Side-chain changes in a minibinder against a DUF296 domain-containing protein

A phenylalanine on a β-strand stands out at the site examined here on the target, a DUF296 domain-containing protein from a Candidatus Diapherotrites archaeon. The site also takes in neighbouring strands and a helical stretch, and the binder is a helical protein of 86 residues. All structures and outcomes below are predictions from a structural model and have not been verified by experiment.

Target sequence: MVKKNNRSSVIKTGGIMEELHSRICGEKAIEQVLTIQLEDDDDILECLKKAMRESGIEKGKIIEVRGFWKEGMMNYFLKNQYKSRKTLGIEKITAGSGKFAKEGNDFIGDLHIVTKIGNQLLNGSLLEGKTSGELSIKVKFCRFLEAKTQKTGDSLNSFSP

Starting binder sequence: MMKELERAFEILKKIYEGLKERNADVDDDVYYFFKFKYDEAMKNGDPEEAEDALEAFLNTLSELMKDNYEEIFYEVAEEVLEEEEQ

Backbone model:
């Protein structure tokens, strides 16, 4: 038996992210992930909200956004202030976060992205924009928030979690 | 709960600082945004919002490092977690 260091580390190389989440987030109900694959020229916010609605999501957390966007605008956070920026052309999104909650037939929330426009890495709220080519969004949600009707339209657009 | 959240923030701050020390391409405004959201939630006594901010911070760091700095990210994270256990 190989004895690990005496710090009682339970961290395995493959489990570091799991340990980080445990330290940061605490206990959670069973969570599921909806993967949304958008197509070229899709309106990002409209398609996100549609996919969440069709999947019966009441509250969702954005955990990944990867792809390219164009013809858009964002409010970005710089030095404790918000400023606006339009895309210059086709820009890459390298990270995403945010939360959405259903209110009536709409979703209220914020899609926060990290993107590079020109030579500037910006993080902020996507206000409008279209995909350019492929773009994927992963949304984490919990089924236990609303159990009255379980019409699960988990719309996995060809990509499993 | 508030003490656990403060410890969680310190873990993430140390990871961010370790990534910066190793010249990973981590933007300062990403850190300041999530610190701002976390600080506001703690000031308002809203632990759920604070936890959400910290989770988003962790996921964002992981996403940003995935393509070019994944090994560095895991090395820093492991070091910070080992320090926090002591």
């Amino acid at each position: 038996m190989v004895k690990k260091n005496n710090r009682s580390s339970v961290i395995k190389t493959g489990g570091i992210m799991e340990e980080l989440h445990s330290r940061i987030c605490g206990e959670k109900a069973i969570e599921q992930v909806l993967t949304i694959q958008l197509e070229d020229d899709d309106d990002i916010l409209e398609c996100l909200k549609k996919a969440m609605r069709e999947s019966g999501i009441e509250k969702g957390k954005i955990i990944e956004v990867r792809g390219f966007w164009k013809e858009g605008m964002m409010n970005y956070f710089l030095k404790n202030q918000y400023k606006s920026r339009k895309t210059l052309g086709i820009e890459k999104i390298t990270a995403g976060s945010g939360k959405f909650a259903k209110e009536g037939n709409d979703f209220i929330g914020d899609l926060h992205i990290v993107t590079k426009i020109g030579n500037q890495l910006l993080n902020g709220s996507l206000l409008e924009g279209k995909t350019s080519g492929e773009l994927s969004i992963k949304v984490k949600f919990c089924r236990f928030l609303e159990a009255k009707t379980q019409k699960t339209g988990d719309s996995l657009n060809s990509f499993s979690p | 709960m508030m003490k656990e959240l403060e410890r969680a923030f310190e873990i993430l701050k140390k990871i961010y600082e370790g990534l910066k020390e190793r010249n990973a391409d981590v933007d300062d405004d990403v850190y300041y945004f999530f610190k701002f959201k976390y600080d506001e939630a703690m000031k308002n006594g809203d632990p759920e919002e604070a936890e959400d901010a910290l989770e988003a911070f962790l996921n964002t760091l992981s996403e940003l490092m995935k393509d070019n700095y994944e090994e560095i990210f895991y090395e820093v994270a492991e070091e910070v977690l080992e320090e926090e256990e002591q």

Each trial alters the parent sequence, meaning the best binder up to that point. Positions of changes always refer to the binder.

1. The change evaluated is E to Y at position 63, in helix 3, and the result is predicted to be a far looser binder than the parent sequence. The glutamate hydrogen-bonds to the backbone of target V65 and G96 and rests against target E64 and A95. With tyrosine, no reliable binding pose emerges, probably because the ring is too bulky for this close approach to the backbone.

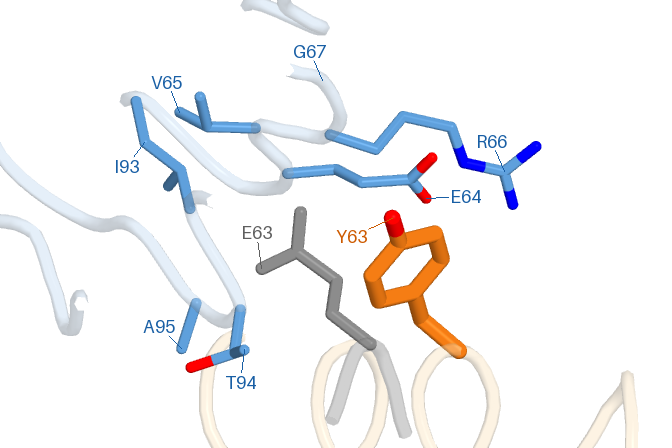
E to Y at position 63 near target E64, V65 and A95, with the old side chain gray, the new one orange and target residues blue. Dashes in these pictures mark polar contacts in a single prediction; the text follows the consensus of the predictions, so the two can differ.

2. Changing F to Y at position 33, in helix 2, presumably makes the binder superior to the parent sequence. The phenylalanine lies against target F77 and H112. Tyrosine preserves that packing and adds a hydrogen bond to H112, which likely accounts for the gain. The change is carried forward.

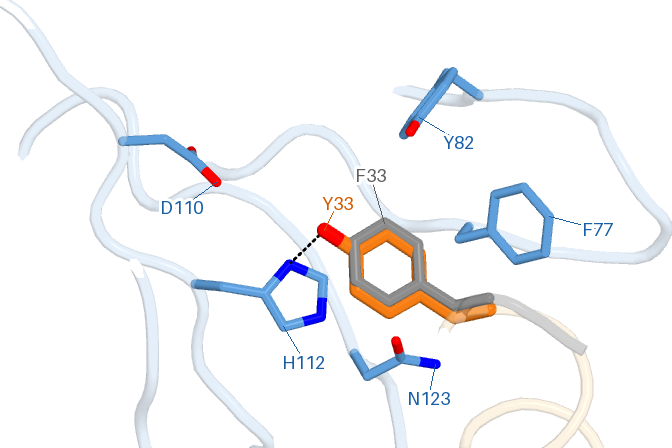
F to Y at position 33, with target F77 and H112.

3. With D to Q at position 29, in helix 2, predicted affinity is about maintained. Either residue touches target L78 and makes a backbone hydrogen bond with target N123. The longer glutamine also reaches the backbone of target K79, to no evident benefit, and the parent sequence stands.

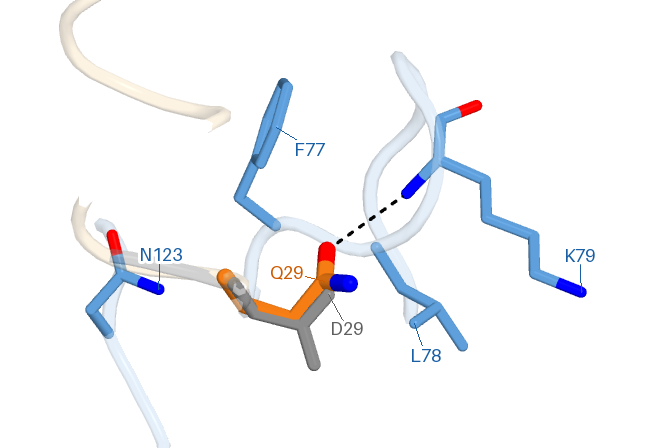
D to Q at position 29, with target L78, K79 and N123.

4. With E to R at position 55, in helix 3, the binder's hold is expected to loosen sharply. The glutamate sits against target C25 and forms salt bridges with target K61 and K140. Arginine would bring a positive charge up to these lysines, a plausible reason why the variant cannot be placed with confidence.

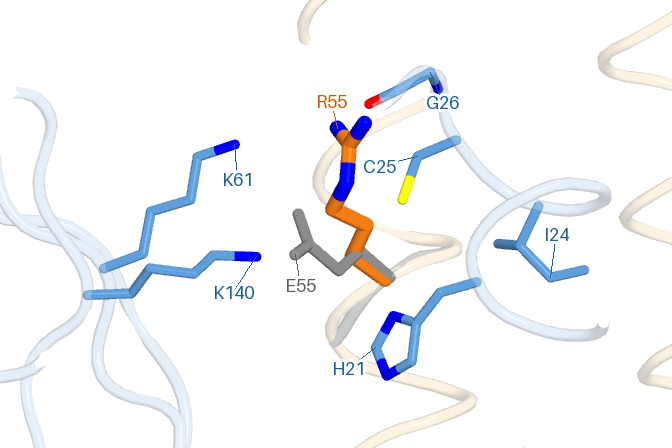
E to R at position 55, with the variant laid onto the earlier pose beside target C25, K61 and K140.

5. The variant with E to I at position 49, in helix 3, shows much poorer predicted binding. The glutamate pairs with target K99, whereas isoleucine makes no lasting contact. Binder L64 also parts from target T94, suggesting that the salt bridge helps seat the whole helix.

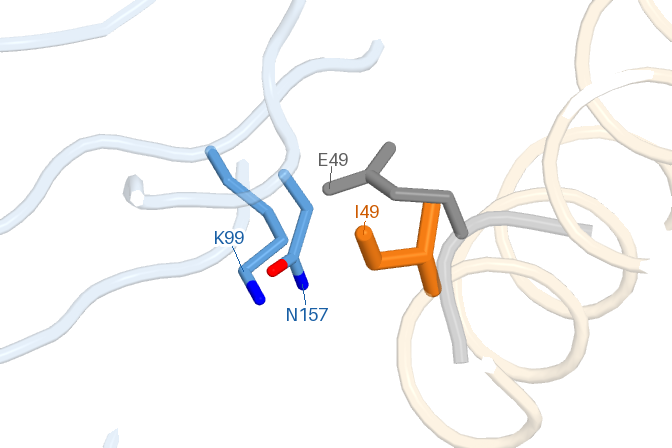
E to I at position 49, with target K99 and N157.

6. If L to Y at position 64, in helix 3, is tested, it should come out behind the parent sequence. Leucine nestles against target T94, A95 and V114. Tyrosine gives these up and leans on target L121 instead, so the patch appears to suit the shape of leucine better.

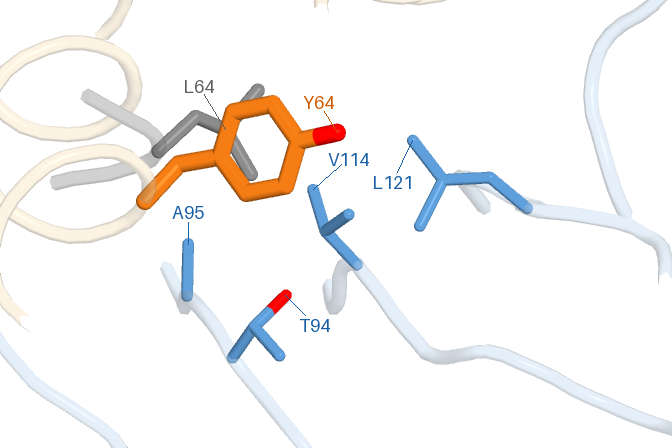
L to Y at position 64, with target T94, A95, V114 and L121.

7. Here the change is T to S at position 60, in helix 3, and the modelled binder is far looser than the parent sequence. Threonine only grazes target A95, S97 and V114, yet serine leaves no dependable pose. Such light contacts do not explain so large an effect from removing a methyl group.

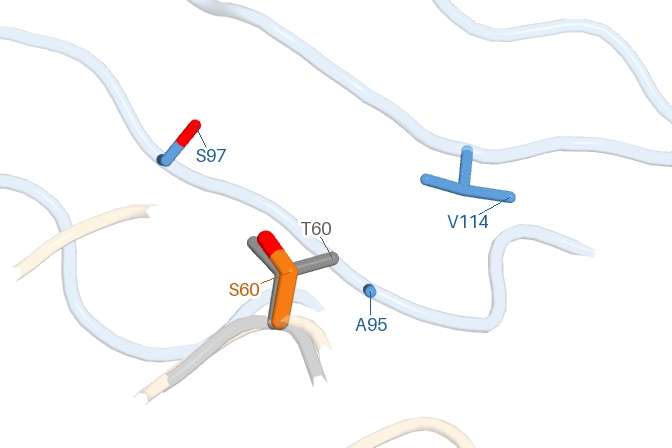
T to S at position 60, with the variant laid onto the earlier pose beside target A95, S97 and V114.

8. Changing A to I at position 56, in helix 3, is predicted to make the binder greatly inferior to the parent sequence. Alanine just brushes target S97, and with isoleucine the model finds no convincing complex. There may be too little room for a larger, branched side chain.

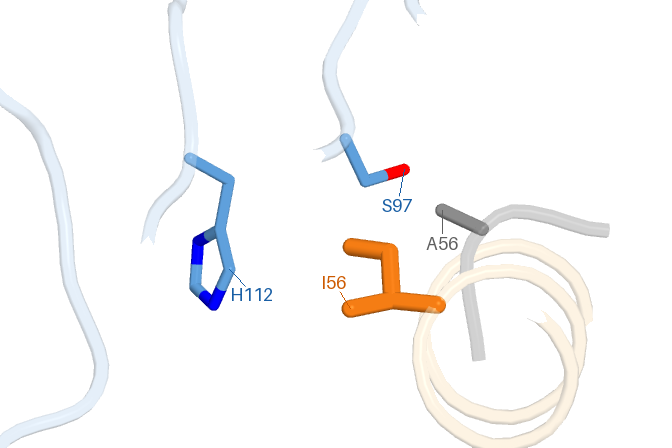
A to I at position 56, with target S97 and H112.

9. With D to Q at position 52, in helix 3, computed affinity decreases steeply. The aspartate lies against target K99 and forms salt bridges with it and with target K61. The glutamine variant has no trustworthy pose, which suggests that these lysines need a negative partner and that polarity alone is not enough.

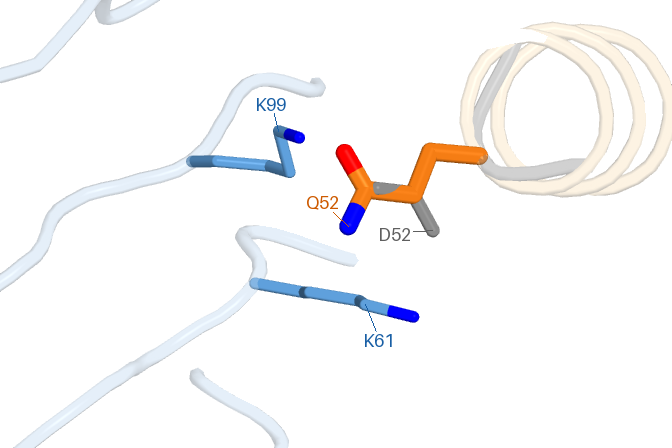
D to Q at position 52, with the variant laid onto the earlier pose beside target K61 and K99.

10. Provided F to Y at position 34, in helix 2, is present, the binder's grip is predicted to loosen. Phenylalanine skims target S97, and tyrosine hydrogen-bonds to it. However, binder E63 loses its bond to the backbone of target V65, and binder L64 leaves target T94 and A95. The new bond seems to come at the cost of the fit of helix 3.

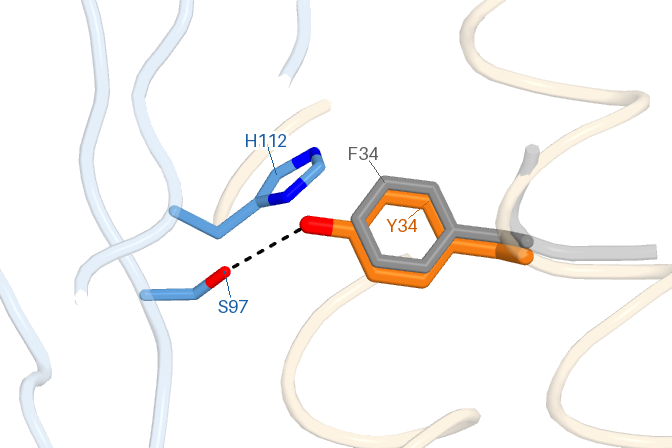
F to Y at position 34, with target S97 and H112.

11. The variant with D to W at position 52 shows far poorer binding in the model. Tryptophan lies on target G98 and K99 but cannot reproduce the aspartate's salt bridges. Binder E63 also loses its bond to target V65, and binder L64 its contact with target T94. As with glutamine, the missing charge is the likely cause.

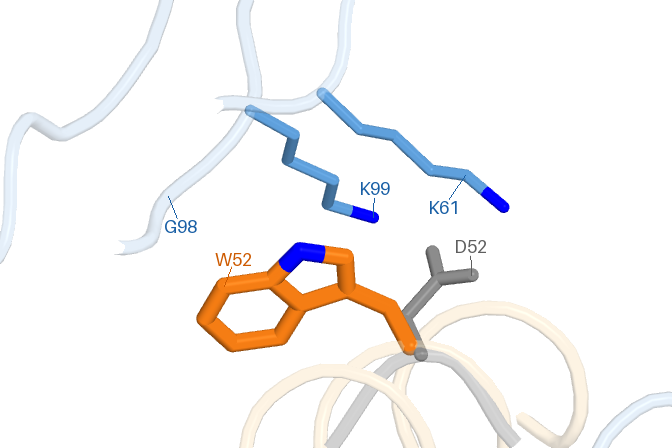
D to W at position 52, with target K61, G98 and K99.

12. If E to Q at position 63 is tested, it should finish ahead of the parent sequence. Glutamine keeps the glutamate's packing and its bonds to the backbone of target V65 and G96, and adds one to the backbone of target I63. Binder A77 also gains contact with target L20. Unlike tyrosine, the amide matches glutamate in size, and it probably helps by donating hydrogen bonds and removing a negative charge beside target E64. The change is carried forward.

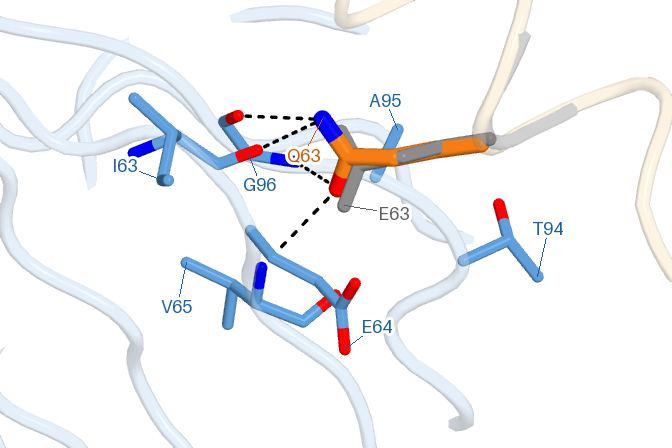
E to Q at position 63, with target I63, E64, V65 and G96.

13. The change under evaluation is Y to Q at position 33, and it yields a much looser predicted binder than the parent sequence. Glutamine abandons the tyrosine's packing on target F77 and H112, hydrogen-bonding instead to target N123 and the F77 backbone. Binder D29 and V30 lose their contacts with N123, and binder A77 leaves target L20. Polar contacts apparently cannot replace an aromatic ring here.

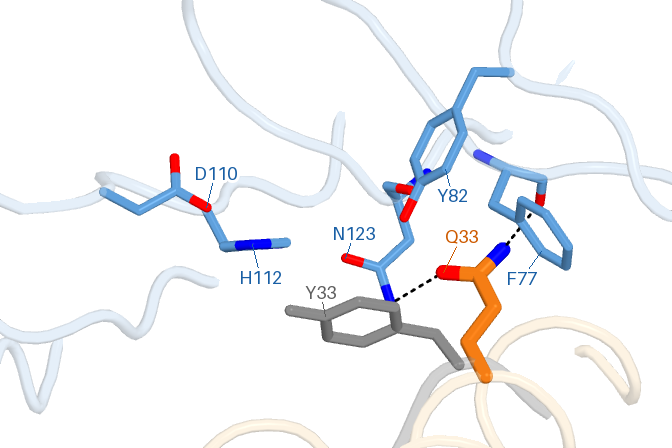
Y to Q at position 33, with target F77, H112 and N123.

14. Together, D to N at position 27, in the loop before helix 2, and Y to A at position 32, within that helix, presumably make the binder superior to the parent sequence. Residue 27 still rests on target L121, and residue 32 remains at the fringe of target F77, while binder F73 and A77 lose contact with target L20. The contacts do not explain the gain, and neither change can be credited alone. Both are carried forward.

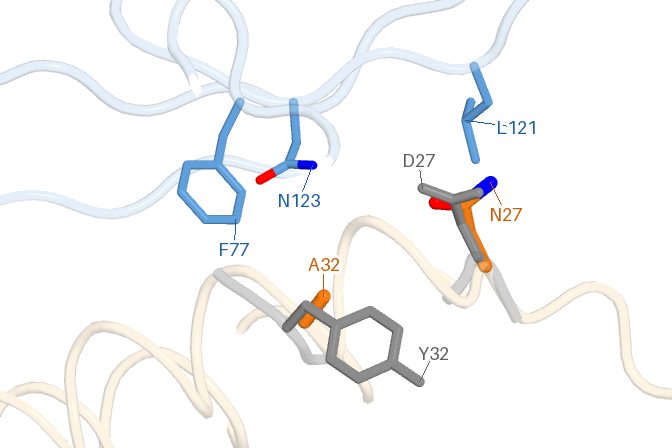
D to N at position 27 and Y to A at position 32, with target F77, L121 and N123.

15. With L to I at position 64, predicted affinity decreases. Isoleucine retains the leucine's contact with target V114 but not those with target T94 and A95, although binder F73 regains target L20. Tyrosine loses T94 and A95 too, so side-chain shape seems to matter here beyond hydrophobicity alone.

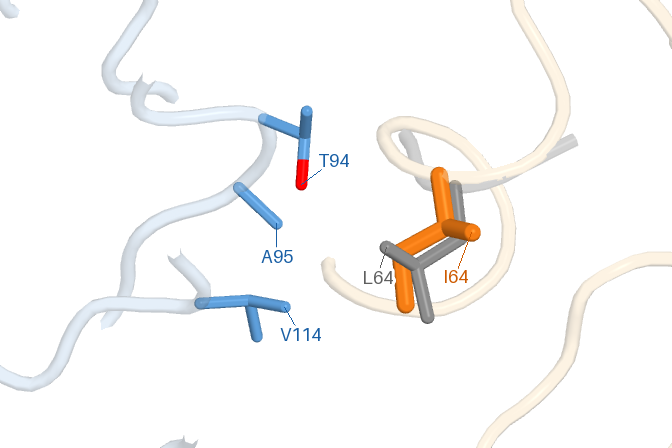
L to I at position 64, with target T94, A95 and V114.

16. With L to S at position 58, in helix 3, the binder's hold is expected to slacken greatly. Leucine sits against M17, L20 and H21 on the target's helix, whereas serine makes no stable contact. The pose shifts: binder D52 stops packing against target K99, and binder K66 comes up to target R66 and the like-charged K138. The leucine probably serves as a hydrophobic anchor.

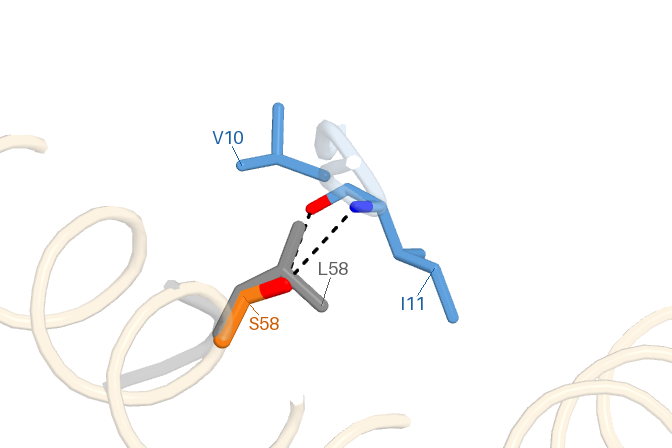
L to S at position 58, with the old binder laid onto the new pose and target V10 and I11 drawn.

The best design comes from trial 14 and carries D to N at position 27, Y to A at 32, F to Y at 33 and E to Q at 63. It is predicted to bind far better than the starting binder, with a confidently modelled interface.

Final binder sequence: MMKELERAFEILKKIYEGLKERNADVNDDVYAYFKFKYDEAMKNGDPEEAEDALEAFLNTLSQLMKDNYEEIFYEVAEEVLEEEEQ

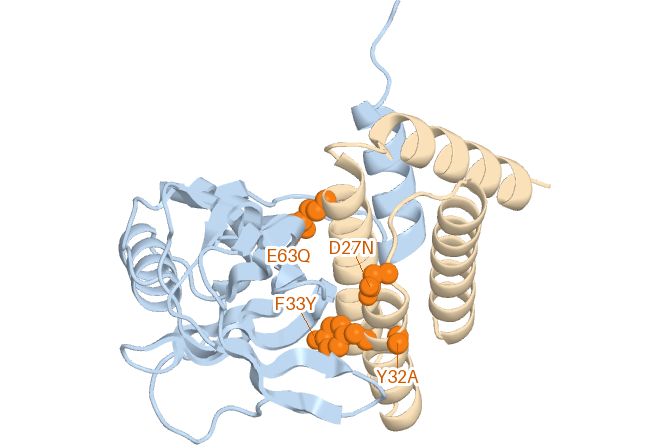
The whole final complex, with the target pale blue, the binder pale orange and side chains that differ from the start as orange spheres.

For this target, the predictions favor an interface carried mainly by helix 3. It calls for acidic residues at binder positions 49, 52 and 55, facing target K61, K99 and K140, and for leucine at 58, against the target's helix, and at 64, on target T94, A95 and V114. Glutamine at 63 best suits the exposed target backbone, and alanine at 56 and threonine at 60 are best retained. In helix 2, position 33 favors an aromatic ring against target F77, preferably a tyrosine that can hydrogen-bond to target H112. Asparagine at 27 and alanine at 32 are supported only as a pair.

The predictions argue against removing or reversing the acidic charges, adding bulk at 56 or 63, and replacing either leucine. They also discourage pursuing a new hydrogen bond, as at positions 34 and 33, when it costs existing packing.